The starting design is a helical minibinder of 73 residues, set against strands and loops of the single-stranded DNA-binding protein from Intestinibaculum porci.

Target sequence: MNSVQLIGNIATDLTLSKTQNGKDVVRFLLAVNFRDHADFIPVEAWNNLALNVHQYCQKGSKIAVVGYLHQYNTMEEEKRHLHIRVVAMQVDFLSPHVNDILDDEWSDEAEE

Starting binder: SALSNEQFEEFASRITRAAQDLRDNGGSREEALRRFRRIMREAREAGASEAQLAALSSFFRMLILDEEEEEEQ

This is the structural model for those sequences.
């Protein structure tokens, strides 16, 4: 079993990217409070979940994430570095009123 | 000492933008790495702990991963 549940605030600007296969993805850090500090957990969301996170959330939004841990490797100076991210399967929007069912009204204000 | 959460989030947002420019604007990987190294240097000068620097570095590496990163791959 590989299951992770997190509650936290989105700590980074949300950018929606599209892969060569046409998949939508959003990657961000989630600030998870623990006692007197925060842990910053890397999270990614795909496809419709990515679209919803990008549409209904912003930096500072409080969310709950259900997902799983997935490792990835990078090569730096001929050394392999192991990293872990959370792949989100479900996101619940917990911000007090930003994520009410009328979030479309907020989109009218996002014109810059 | 360490960065405040607000300072850390500002550096992390700059990392997000550097990686996005690579993906969306056809920017070179070398330019993205130069921006990343500058951001990391500035974070260290601002007082980032080693754990905070590792978190920023790991996040940048996740953002620029060139593989088809899908849950089903």
């Amino acid at each position: 079993m590989n299951s992770v549940q997190l509650i936290g605030n989105i700590a980074t600007d949300l950018t929606l990217s599209k892969t060569q296969n046409g998949k939508d993805v959003v990657r961000f850090l989630l600030a998870v409070n623990f006692r007197d500090h925060a842990d910053f957990i890397p999270v990614e969301a795909w496809n419709n979940l990515a679209l919803n996170v990008h549409q209904y959330c912003q930096k500072g939004s409080k969310i709950a994430v259900v997902g799983y841990l997935h490792q990835y490797n990078t090569m730096e100076e001929e050394k392999r570095h192991l990293h872990i991210r959370v792949v989100a399967m479900q996101v619940d929007f917990l911000s007090p009123h930003v994520n009410d069912i009328l979030d479309d009204e907020w989109s009218d204000e996002a014109e810059e | 000492s360490a960065l405040s959460n607000e300072q850390f989030e500002e550096f992390a947002s700059r990392i997000t933008r550097a990686a996005q420019d690579l993906r969306d604007n056809g920017g070179s990987r070398e330019e993205a790495l130069r921006r990343f190294r500058r951001i990391m240097r500035e974070a260290r000068e601002a007082g980032a702990s080693e754990a905070q620097l590792a978190a920023l570095s790991s996040f940048f590496r996740m953002l620029i991963l060139d593989e088809e990163e899908e849950e089903e791959q």

All structures and binding effects here are computed, so experiments could tell a different story.

On binder helix 1, N5 and F8 lie against target F40, with F8 also reaching target L29, while S13 and R17 make polar contacts with target D13. On helix 3, F59 rests on target T12, R27, F28 and L29, M62 spans target R27, P42, Y72 and R85, and R61 pairs with target E76. This is the first working design.

With S13Y, the predicted complex is about as tight as the working design's. Serine hydrogen-bonds to target K59 and the backbone of target D13, whereas tyrosine only leans on that aspartate. The binder shifts, losing its R17 salt bridge and the contact of Q20 with target T15. The new packing may offset these losses.

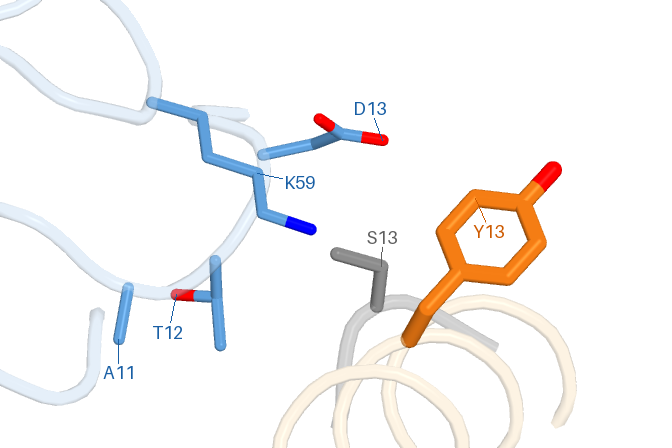
S13Y beside target A11, T12, D13 and K59, with the old side chain gray, the new one orange and target residues blue. Dashes in these pictures mark polar contacts in a single prediction; the discussion ignores those that don't recur across predictions.

Predicted affinity after E69S stands roughly level with the working design's. The glutamate lies against target W46, while serine finds no lasting partner, and binder Q20 gains a hydrogen bond to target T15. The glutamate's contact seems dispensable.

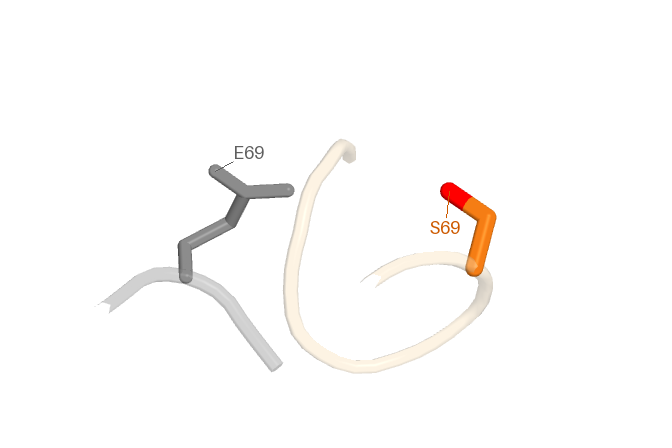
E69S, with the old binder overlaid on the new pose and no target residue near enough to draw.

The A12K+R61Y variant is predicted to bind far more weakly. Beforehand, A12 grazes target T12 and L29, and R61 forms a salt bridge with target E76. The variant cannot be placed reliably, so there are no new contacts to read, and this result alone cannot separate the two replacements.

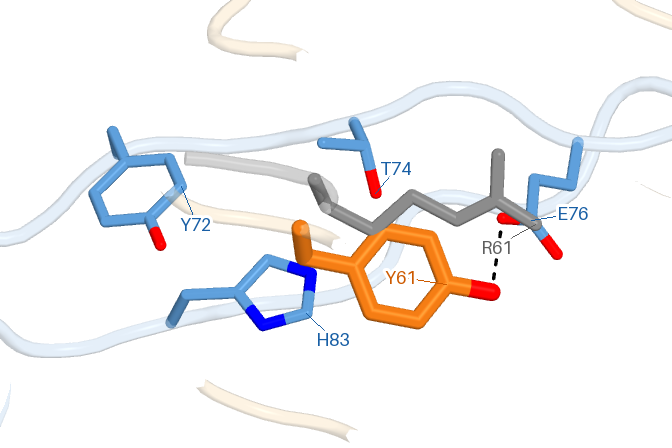
The R61Y half of the pair, with target Y72, T74, E76 and H83.

With S13W, the modelled complex is looser. Tryptophan packs against and hydrogen-bonds to target D13, but serine's bond to target K59 goes, as does the binder's R17 salt bridge. Binder E9 now pairs with target K59. Since S13Y loses the same bridge without a penalty, the larger ring may simply be harder to accommodate.

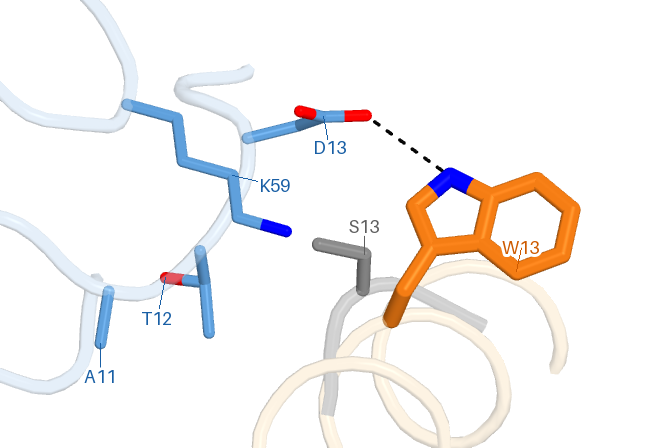
S13W with target A11, T12, D13 and K59.

Computed affinity after R61Y alone stands above the working design's. Tyrosine gives up the salt bridge and lies against target E76 and H83, suggesting that a flat ring suits this strand surface better than a flexible, charged chain. R61Y is carried forward, and the earlier pair's loss now points to A12K, perhaps because lysine crowds a spot sized for alanine.

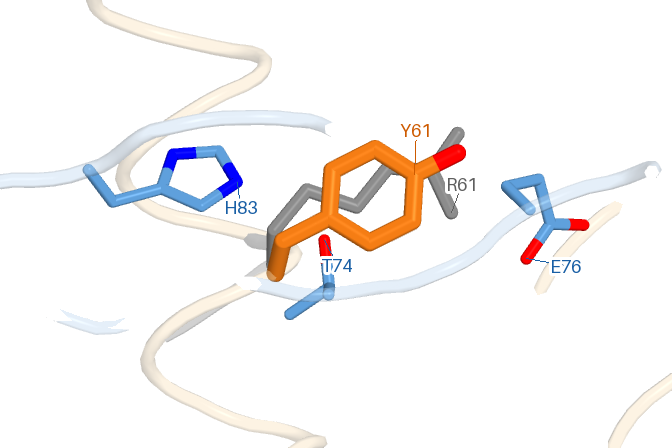
R61Y with target T74, E76 and H83.

The Q73H variant is expected to bind about as strongly as the new working design. The terminal glutamine rests on target H70, whereas histidine merely brushes target Y68, and binder Y61 slips off target H83. The chain's last residue appears to contribute little.

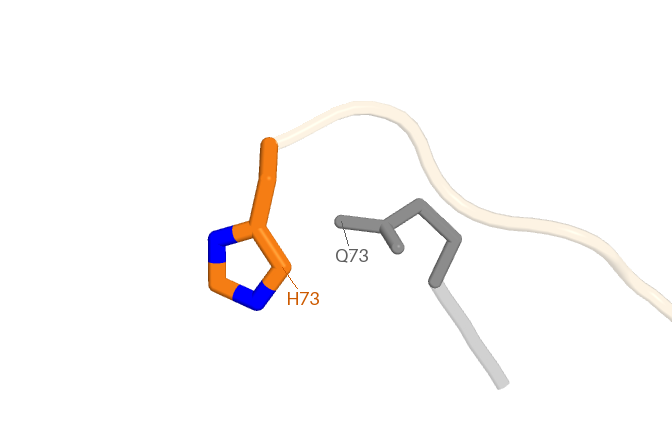
Q73H, with the old binder superposed on the new pose and no target residue in drawing range.

With E9P, the predicted complex is looser. Glutamate lies across target A11 and F40, while proline only skims target A11 and K59. Binder N5 also leaves target F40, and S13 loses its bond to target K59. Proline lacks a backbone NH, so it may disturb helix 1 as well as shortening the side chain's reach.

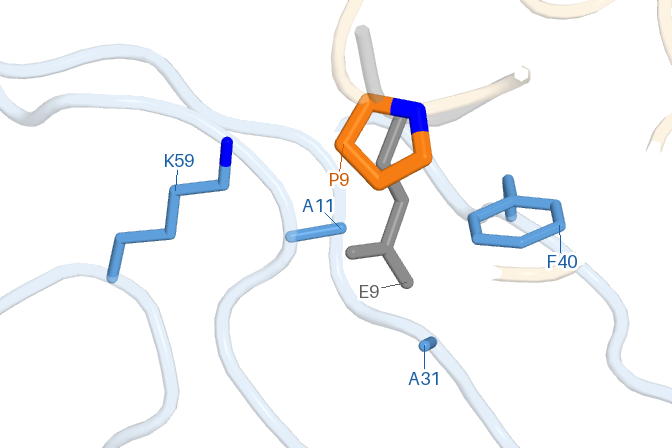
E9P with target A11, A31, F40 and K59.

Modelled affinity after N5R+F59H falls below the working design's. Arginine abandons target F40 and hardly reaches target N9 and A31. Histidine keeps phenylalanine's partners, target T12, F28 and L29, but brings a polar ring to a largely nonpolar patch. Either replacement could be responsible, and new salt bridges to target E76 and K23 do not make up the difference.

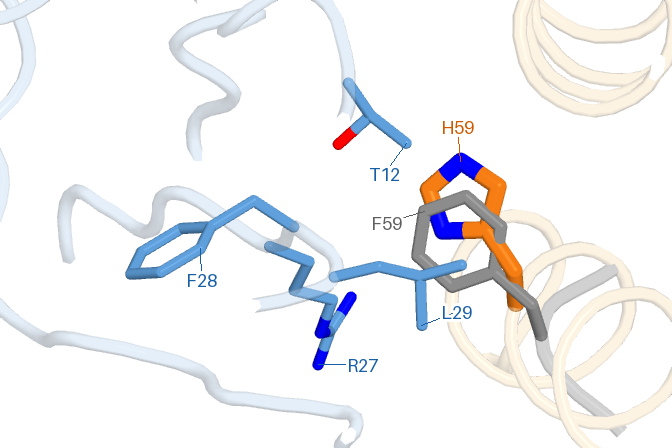
F59H with target T12, R27, F28 and L29.

The L63W variant is predicted to bind more weakly. Both side chains rest against target R27, but with tryptophan the binder shifts, taking E9 off target F40 and breaking the bond from S13 to target K59. Other contacts form, yet the bulky ring plausibly forces a poorer overall fit.

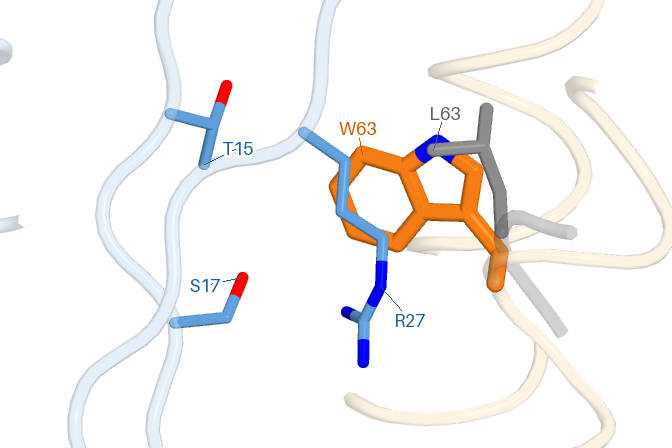
L63W with target T15, S17 and R27.

With L63Q, the computed complex is also looser. Glutamine meets target R27 just as leucine does, so the contacts do not explain the loss. Together, the two variants suggest that a medium-sized aliphatic group best suits the arginine's hydrocarbon stem.

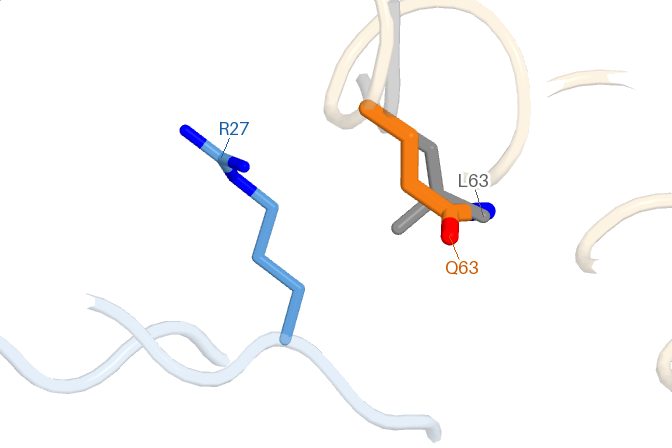
L63Q with target R27.

Predicted affinity after F8W stands far below the working design's. Tryptophan still contacts target L29 and F40, but the binder moves: N5 loses target F40, and E9 leaves target A11 and F40 for target K59. The larger ring probably keeps its own partners at its neighbours' expense.

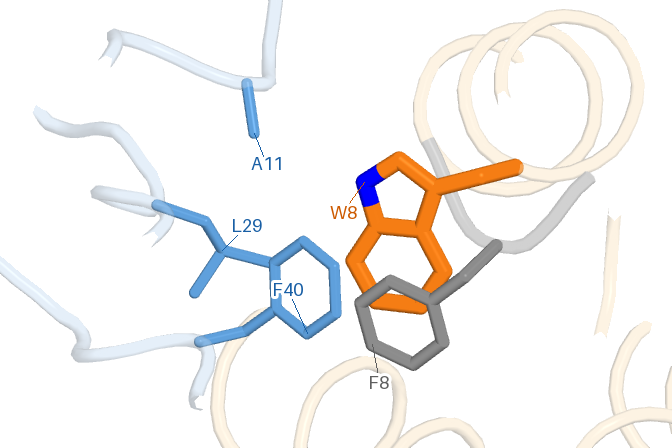
F8W with target A11, L29 and F40.

The T16Q variant is predicted to bind far more strongly. Threonine scarcely reaches target T12 and D13, whereas the longer glutamine packs against target D13 and hydrogen-bonds to its backbone. A backbone group is a relatively fixed partner, which may make this a good anchor. Binder R23 also moves away from the like-charged target R27, although contacts with target K59 and T15 are lost. T16Q joins R61Y in the working design.

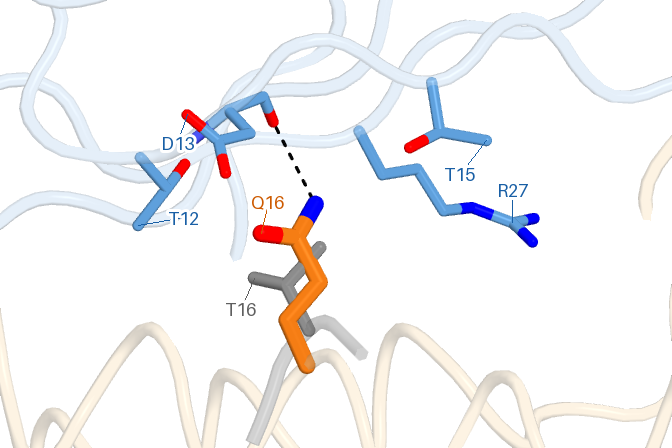
T16Q with target T12, D13, T15 and R27.

With F59V, the complex is expected to be far looser. Phenylalanine covers target T12, F28 and L29, and the valine variant has no dependable placement to compare. A short, branched side chain presumably cannot fill the ring's space.

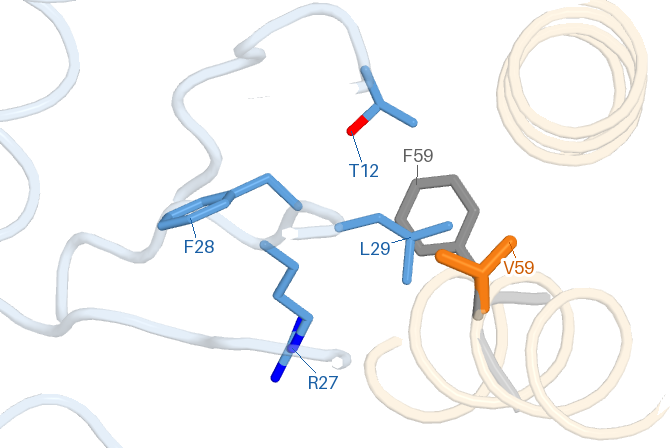
F59V with target T12, R27, F28 and L29.

Computed affinity after F59M is likewise far below the working design's. Methionine retains target T12 and L29 but misses target F28. Being hydrophobic seems insufficient here, and the breadth and rigidity of the phenyl ring probably matter too.

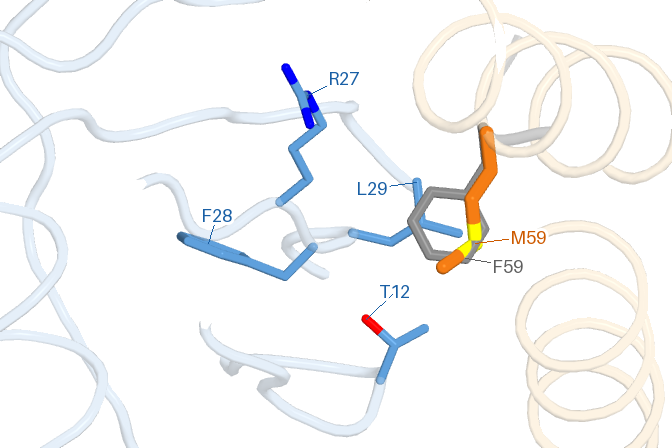
F59M with target T12, R27, F28 and L29.

The E71D variant is modelled to bind about as well as the working design. Glutamate only brushes target Q20 and N21, and the shorter aspartate makes no persistent contact, so there is apparently little to lose.

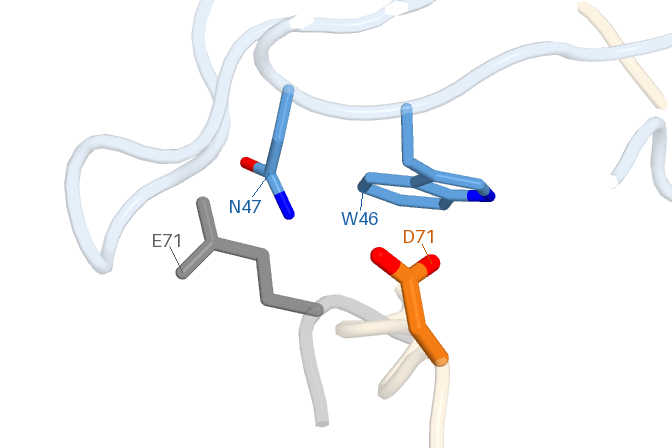
E71D near target W46 and N47, with the old binder overlaid on the new pose.

With Q20E+E70L, the predicted complex is tighter. E20 keeps the hydrogen bond to target T15 and adds packing there. Where E70 hardly meets target W46, leucine settles against target Y72 and R85, whose ring and long stem offer nonpolar surface. Binder E67 gains a hydrogen bond to target N21 and a salt bridge with target K23, and M62 gains a backbone hydrogen bond to target R27. Better seating of helix 4 is a plausible reason, but neither replacement is tested alone. Both are carried forward.

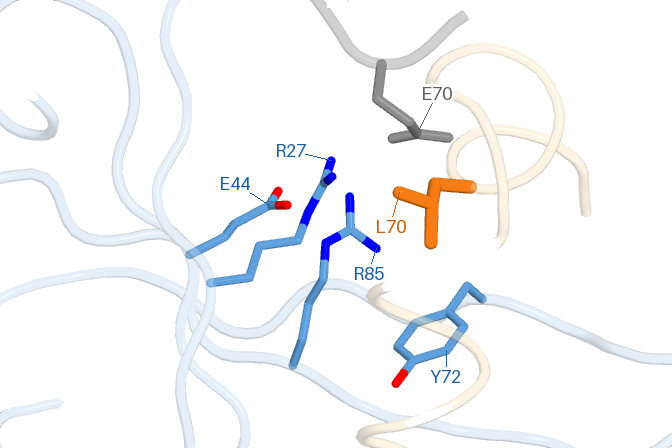
E70L with target R27, E44, Y72 and R85, the old binder overlaid on the new pose.

Expected affinity after S58Y+E71Y stands below the working design's. Y58 keeps the backbone hydrogen bond to target Y72 and adds packing on target P42, but loses serine's hydrogen bond to target H83. E71, which by now forms a salt bridge with target R85, gives way to a ring that hydrogen-bonds to target E44 and R85 and rests on target H70. The added contacts may not repay the lost polar pairings, though the two replacements cannot be judged separately.

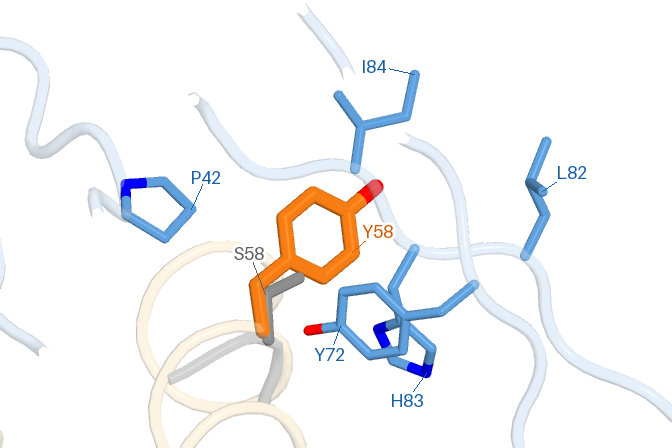
S58Y with target P42, Y72, L82, H83 and I84.

The L65E variant is predicted to bind about as strongly as the working design. Leucine skims target Y72, N73 and T74, while glutamate forms salt bridges with target R27 and R85. However, it also approaches the negative target E44, binder E67 loses target K23 and W46, and L70 loses target Y72. Gains and losses seem to cancel, and L65E is not kept.

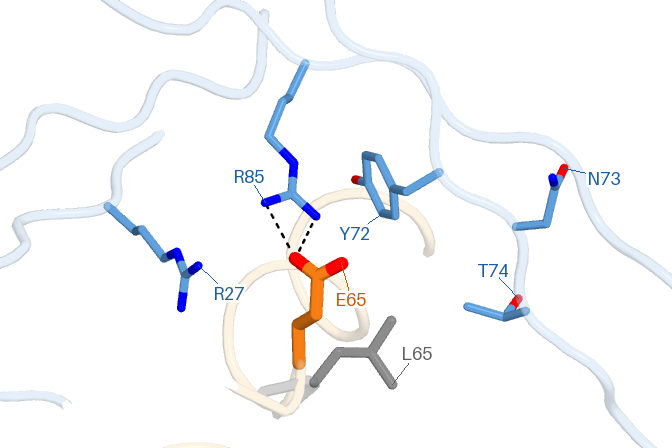
L65E with target R27, Y72, N73, T74 and R85.

The best design overall carries T16Q+Q20E+R61Y+E70L. It is predicted to bind far more strongly than the start, and its interface is modelled with confidence.

Final binder: SALSNEQFEEFASRIQRAAEDLRDNGGSREEALRRFRRIMREAREAGASEAQLAALSSFFYMLILDEEELEEQ

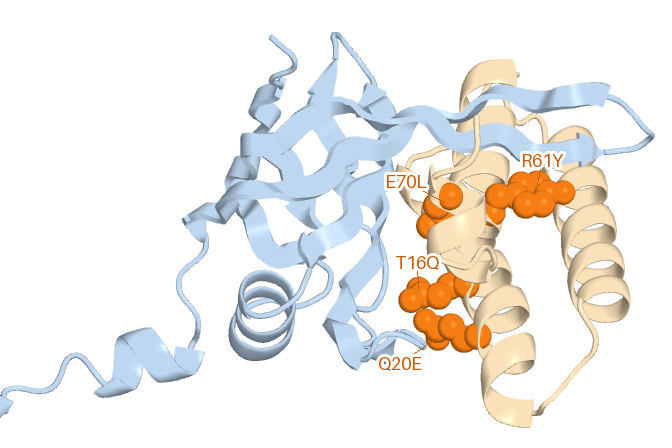
The whole final complex, with the target pale blue, the binder pale orange and side chains that differ from the start as orange spheres.

For this target, the predictions favor a closely fitted hydrophobic centre: phenylalanine at binder position 8 against target L29 and F40, phenylalanine at 59 against target T12, F28 and L29, and leucine at 63 against target R27. Binder M62 also makes broad contact, though no variant tests it.

Around that centre, they favor a glutamine at 16 that reaches the backbone of target D13, and a tyrosine at 61 lying along target T74 and E76. Glutamate at 20, on target T15, and leucine at 70, on target Y72 and R85, are supported as a pair, as is keeping binder S58 and E71.

They disfavor tryptophan at binder positions 8, 13 and 63, glutamine at 63, valine or methionine at 59, proline at 9 and, by inference, lysine at 12. The single replacements at 65, 69, 71 and 73 change little. Extra contacts, even salt bridges, do not reliably raise predicted affinity, so check what each replacement displaces as well as what it adds.